Scientist: The target is ribonuclease M5 from Lactobacillaceae, an enzyme that matures 5S ribosomal RNA.

The target sequence is: MIKEVLVVEGRDDTKRLQEALGPVDTIETHGFALPPETVAAIKEAQARRGVIIFTDPDHAGEKIRRAILAAVPGAKQAFLPRTAGIPVKQGTLGVEHASNETIRTALAQVYTPTAAAPSTDPVTEEDLLRLGLAGVPQAVTLRDYVAATLHLGHVNGKQLLKRLNAFAITPSQLGAVVRAWPGNSRKDNVYGG

Our starting minibinder, with 63 residues, is: MTNRELLERIERLDNRLDELVEERIDAMGDPEEAERLDAEIDRQDAIFYEHMEEAYRRLEAAQ

The predicted pose of the binder on its target:
């Protein structure tokens, strides 16, 4: 049962989360606007109960997430995978379209910010290159898979490196996920162009 | 457009969108600039998403 207040983008997200989780309390950010009164409400909720930022897995959702973290650095974070939010109809993606299982799984993997000791085995840019997570055309889809599997939301190569290390994911853990990627099939050459 | 060209374009769009998000955060005291950036992010993200869906369609067809 979630004690924290969930910070979401709008009313449809709140409705969907209540359908999936039962009674939960939310603060709605009115899309990607972040008015001062909304920021104040988030700060108050953080002080009283804690908050979990749970925005859509797209660039608009990342915009909101980063703005909230700038104002409330202690906020916890949960992430939908982009694939889980793929709409049936063009142009929609997000919490309001996610299945109950996807929502529950994402919220079971809440990341708490840590300013404690740095990782003793950090992922490096060289690791990303070696693993195909940067520097090759297929990196785009592999990063999408890795982010979905590790519950990291949407990331480009730069953001992936930062988030892996912020959440203390090791090169060994990352490598295991990459090896499991279904798109890593050696049959690509068999099917031709 | 070849599969390579499609994926390279997606990478450029993804990186451009990340830059736009940073610019949007920096514009939090400027409502007119914020609105312009929000509209640009929405437009570019729709293109990015369309290209990602196409990339997945091609990957499935090749499997």
């Amino acid at each position: 049962m979630i004690k924290e207040v969930l910070v979401v983008e709008g009313r449809d997200d709140t409705k969907r989360l209540q359908e999936a989780l039962g009674p939960v309390d939310t603060i709605e950010t009115h899309g990607f606007a972040l008015p001062p009164e909304t920021v104040a409400a988030i700060k108050e909720a953080q002080a009283r109960r804690g908050v979990i930022i749970f925005t859509d897995p797209d660039h608009a959702g990342e915009k909101i997430r980063r703005a909230i973290l700038a104002a409330v650095p202690g906020a916890k974070q949960a992430f939908l995978p982009r694939t889980a939010g793929i709409p049936v109809k063009q142009g929609t993606l997000g919490v309001e379209h996610a299945s109950n299982e996807t929502i529950r799984t994402a919220l079971a993997q809440v990341y708490t910010p840590t300013a404690a000791a740095p990782s003793t085995d950090p992922v490096t840019e060289e690791d990303l290159l070696r693993l195909g997570l940067a520097g090759v055309p297929q990196a785009v889809t592999l990063r999408d898979y890795v982010a979905a599997t590790l519950h990291l939301g949407h990331v480009n190569g730069k953001q992936l490196l930062k988030r892996l290390n912020a959440f203390a994911i090791t090169p060994s853990q990352l490598g295991a996920v990459v090896r499991a990627w279904p798109g890593n099939s050696r049959k690509d050459n068999v099917y031709g162009g | 457009m070849t599969n390579r060209e499609l994926l390279e374009r997606i990478e450029r769009l993804d990186n451009r969108l990340d830059e736009l998000v940073e610019e949007r955060i920096d514009a939090m005291g400027d409502p007119e600039e914020a609105e312009r950036l929000d509209a640009e992010i929405d437009r570019q993200d729709a293109i990015f998403y369309e290209h990602m869906e196409e990339a997945y369609r091609r990957l499935e067809a090749a499997q």

What is the site like?

Colleague: It includes target helices bearing H59, K63, R66, P137, R143 and K158, and loops bearing F32, H154, N156 and Y191. All the structures and outcomes we discuss are computed predictions about the interface, not measurements.

Scientist: Each design mutates the binder and is compared with the best so far, the reference. What about V21E+D38Q, one mutation in each helix?

Colleague: The starting binder has no reliable pose, so neither old residue has known partners. The pair is predicted to be deleterious. Its pose is also uncertain, leaving no contacts to explain why.

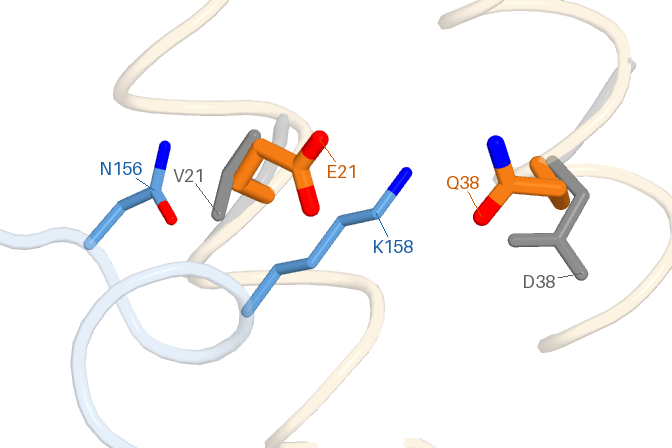
V21E+D38Q near target N156 and K158, with the old binder overlaid on the new pose; in close-ups, old side chains are gray, new ones orange and target residues blue. In every panel, a dashed line is a polar contact in that particular model; the text goes by what most predictions agree on, which may be fewer bonds.

Scientist: E53Q+Q63L removes a charge from the second helix and makes the binder's tail more hydrophobic. What happens?

Colleague: Neither position has an established contact beforehand. Predicted affinity is lower, and the binder still finds no dependable placement.

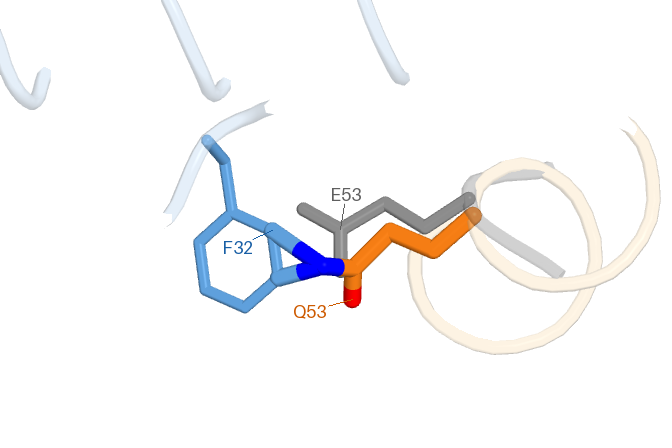
E53Q near target F32, with the old binder overlaid on the new pose.

Scientist: And E11D+L17N, both in the first helix?

Colleague: From the same unplaced start, this comes out behind in the prediction, again without a trustworthy pose. Asparagine suits helices less well than leucine, which might contribute.

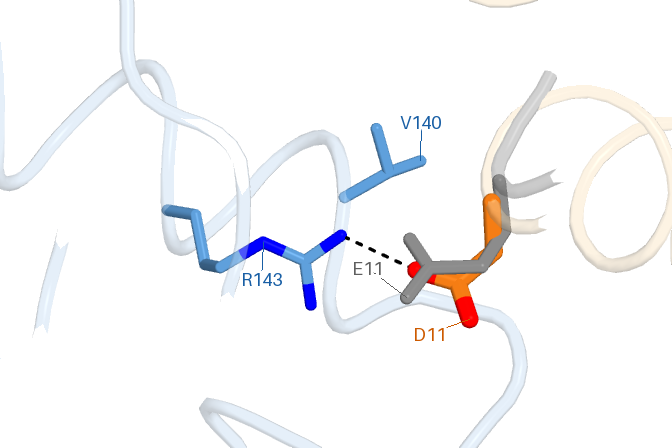
E11D with target V140 and R143.

Scientist: D38Y+E53W replaces acids in the second helix with aromatics. How does that fare?

Colleague: The acids have no assigned partners, and the modelled interface deteriorates. Large rings can bury plenty of surface, but no convincing docking emerges.

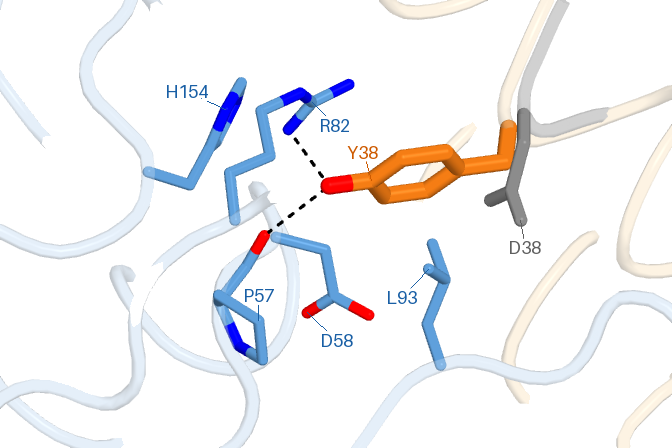
D38Y near target P57, D58, R82, L93 and H154, with the old binder overlaid on the new pose.

Scientist: What about D14S+E53K, making both helices less acidic?

Colleague: What D14 and E53 touch in the reference is unknown. Predicted affinity decreases, with the pose too uncertain to suggest a cause.

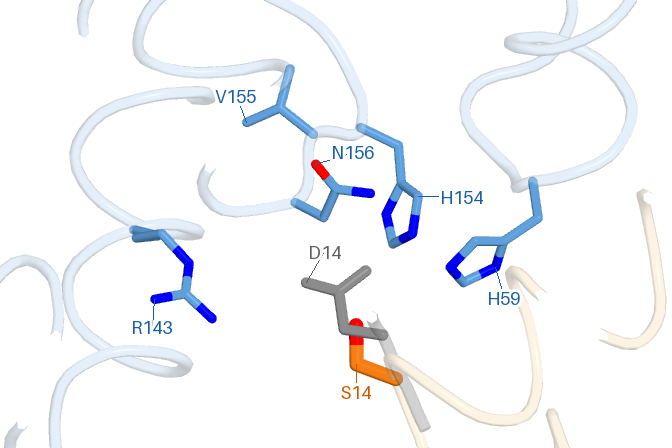
D14S with target H59, R143, H154, V155 and N156.

Scientist: E11K+F48L reverses a charge in the first helix and removes a ring from the second. What is the result?

Colleague: Again there are no defined contacts to start from. The design falls behind in the prediction and remains unplaced.

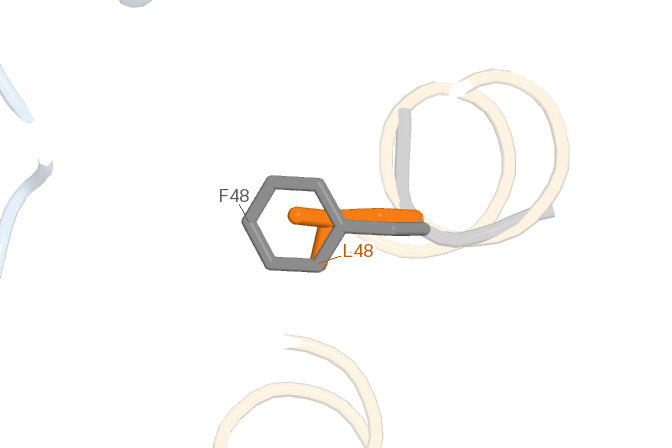
F48L, with the old binder overlaid on the new pose and no target residue close enough to draw.

Scientist: And D38M+Y56A, in the second helix?

Colleague: Neither the aspartate nor the tyrosine has a known partner. The combination is predicted to be deleterious, and its position on the target is unresolved.

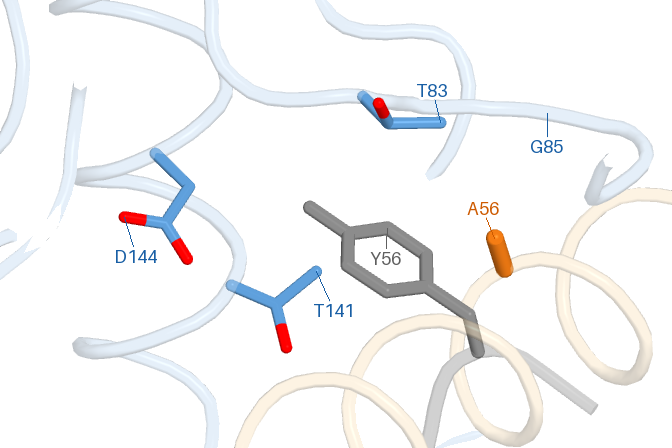
Y56A with target T83, G85, T141 and D144.

Scientist: How about R4E+E22M, near opposite ends of the first helix?

Colleague: Both old residues lack reliable contacts. Predicted affinity is lower, with no settled pose to interpret, so the starting binder remains the reference.

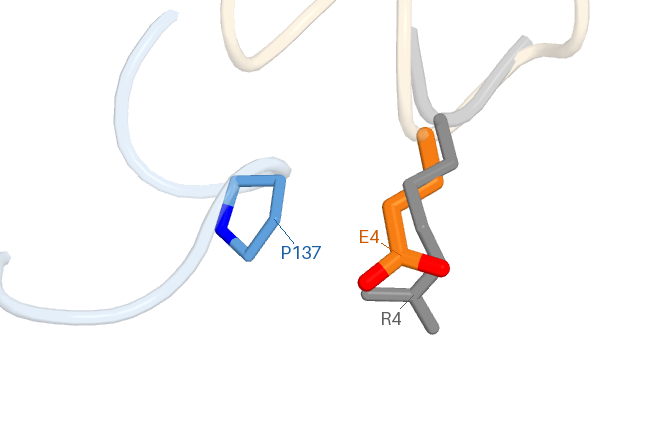
R4E with target P137.

Scientist: R4V+L7F makes the beginning of that helix more hydrophobic. What does it do?

Colleague: R4 and L7 have no established partners, and the change is predicted to be about neutral. Contacts do emerge: F7 rests against target P137 and V190, while V4 grazes target Y191. That nonpolar patch plausibly suits a ring, but the reference stays.

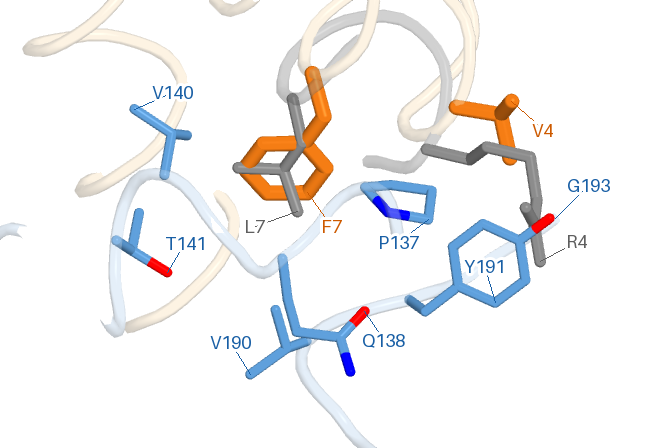
R4V+L7F with target P137, Q138, V140, T141, V190, Y191 and G193.

Scientist: What about E11D+V21I, two conservative mutations in the first helix?

Colleague: E11 and V21 likewise have no defined contacts. The modelled interface improves, and this becomes the reference. D11 lies against target V140 and forms a salt bridge with R143, while I21 packs against target H59, K63 and R66. Isoleucine may fit the hydrocarbon stems of those long basic side chains. Neither mutation is isolated, though, and E11D gave no gain alongside L17N.

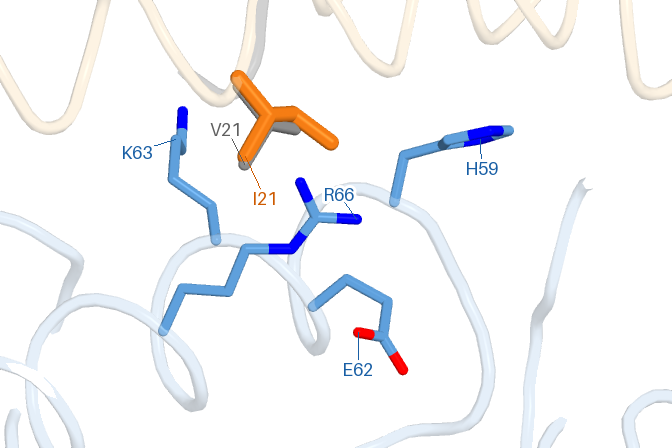
V21I with target H59, E62, K63 and R66.

Scientist: What would D14A+F48I replace?

Colleague: Binder D14 hydrogen-bonds to target H59 and H154 and touches N156. From the second helix, F48 leans on the same histidines. With both mutated, predicted affinity decreases sharply, and the pose becomes unreliable. Alanine cannot make those side-chain hydrogen bonds and isoleucine lacks a flat ring, so either loss could undermine the docking.

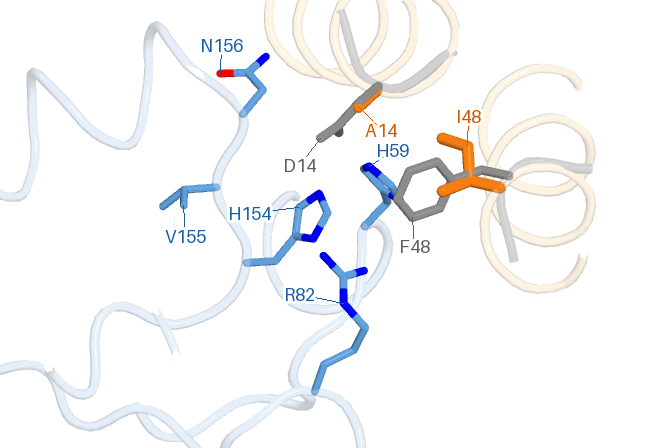
D14A+F48I with target H59, R82, H154, V155 and N156, the variant overlaid on the earlier pose.

Scientist: And L17V+D45S, one in each helix?

Colleague: Both old residues touch target H59, and D45 also hydrogen-bonds to it. This design comes out far ahead in the prediction and becomes the reference. V17 and S45 keep those same interactions. Elsewhere, binder N15 gains a hydrogen bond to target N156, binder Y49 gains one to the H59 backbone, and binder Y56 meets target G85. Binder I21 leaves H59, and Y49 leaves target R82. Smaller side chains may let the helices settle better around the histidine.

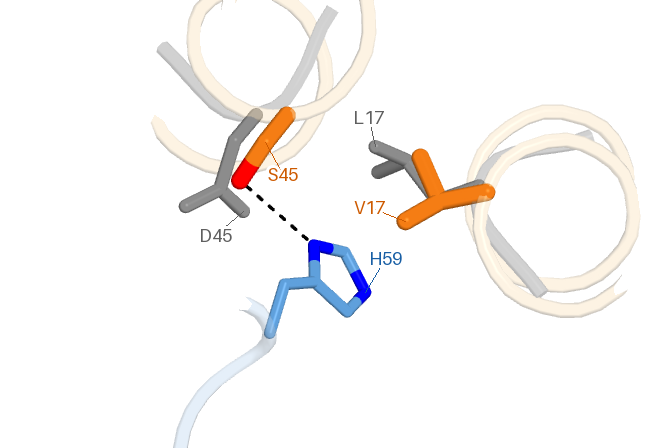
L17V+D45S with target H59.

Scientist: What about L7R+D11S, back in the first helix?

Colleague: L7 rests on target P137, and D11 has its contacts with target V140 and R143. The modelled interface deteriorates. R7 finds no stable partner, S11 only brushes R143, and the binder shifts. Binder M52 and A55 reach target P87, and binder E22 pairs with target K162. However, binder D18, F48 and Y56 lose target K158, H154 and G85, respectively. Giving up nonpolar packing and a charge pair together probably loosens this end, so the reference stays.

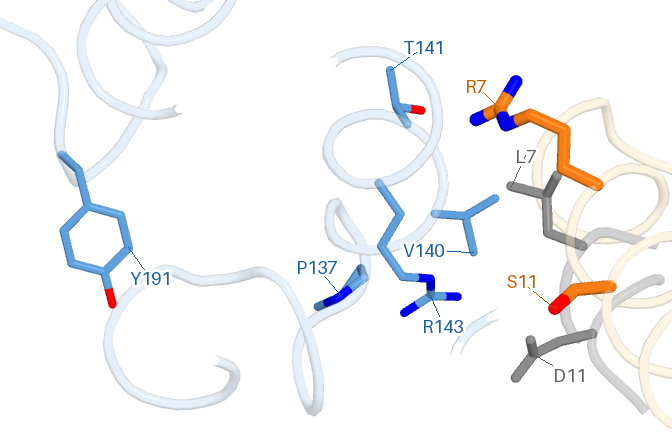
L7R+D11S with target P137, V140, T141, R143 and Y191.

Scientist: How about R24F+I25V, at the far end of that helix?

Colleague: R24 lies against target K63, and I25 against target R66 and A67. Predicted affinity is much higher, making this the reference. F24 keeps K63 and adds target F32, while V25 retains its predecessor's partners. Binder M28 also meets target A67, and binder I41 meets K63. Removing a positive charge beside a lysine and adding a ring beside a phenylalanine could both help, though valine's share cannot be separated.

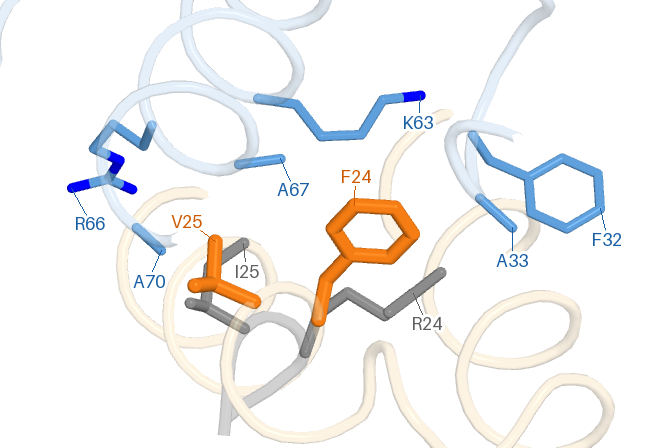
R24F+I25V with target F32, A33, K63, R66, A67 and A70.

Scientist: And D18N+F24I, in the same helix?

Colleague: D18 forms salt bridges with target R66 and K158, hydrogen-bonds to target N156 and Q159, and bonds to R66 through its own backbone. F24 touches target F32 and K63. The pair is predicted to be strongly deleterious. N18 keeps a hydrogen bond to R66 and packing on N156, but the salt bridges vanish. I24 still touches F32 and K63. Binder V25 and M28 gain F32 as binder D38 loses it, and binder Y56 bonds to the backbone of target T141. The missing charge is the likelier cause, although the ring may matter too.

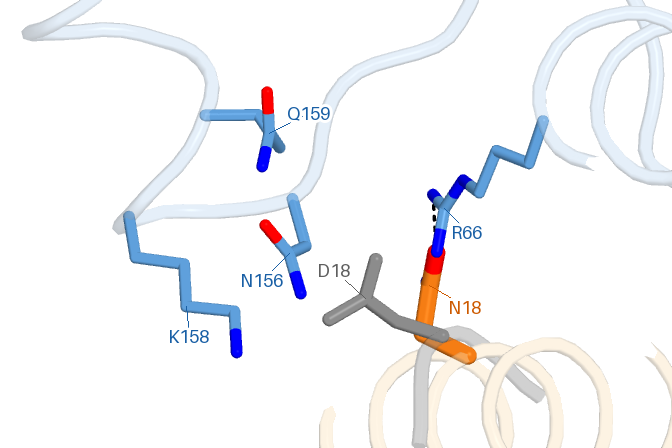
D18N with target R66, N156, K158 and Q159.

Scientist: Which design is best overall?

Colleague: The one carrying E11D+L17V+V21I+R24F+I25V+D45S. It comes out far ahead of the start in the prediction, with a confidently modelled interface.

Its sequence is: MTNRELLERIDRLDNRVDELIEEFVDAMGDPEEAERLDAEIDRQSAIFYEHMEEAYRRLEAAQ

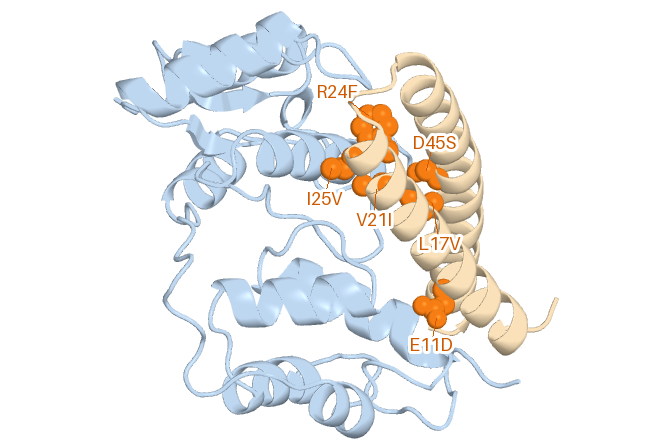
The final complex, with the target pale blue, the binder pale orange and side chains that differ from the start as orange spheres.

Scientist: So what does this target want from a binder?

Colleague: The predictions favor acids along the first helix: D11 facing target R143, D14 at target H59 and H154, and D18 between target R66 and K158. Around H59, they favor compact V17 and S45, with aromatic F48 and Y49 alongside.

Nonpolar side chains suit the flanks. Binder L7 covers target P137 and Y191, while I21, F24 and V25 cover the patch formed by target F32, K63, R66 and A67. On the second helix, binder D38 pairs with K63, and binder Y56 packs near target G85 and hydrogen-bonds to target D144.

The predictions argue against neutralizing the first helix's three key acids, putting arginine at binder position 7, or replacing the rings at 24 and 48 with isoleucine. Every mutation comes paired with another, so each preference for a single position remains an inference.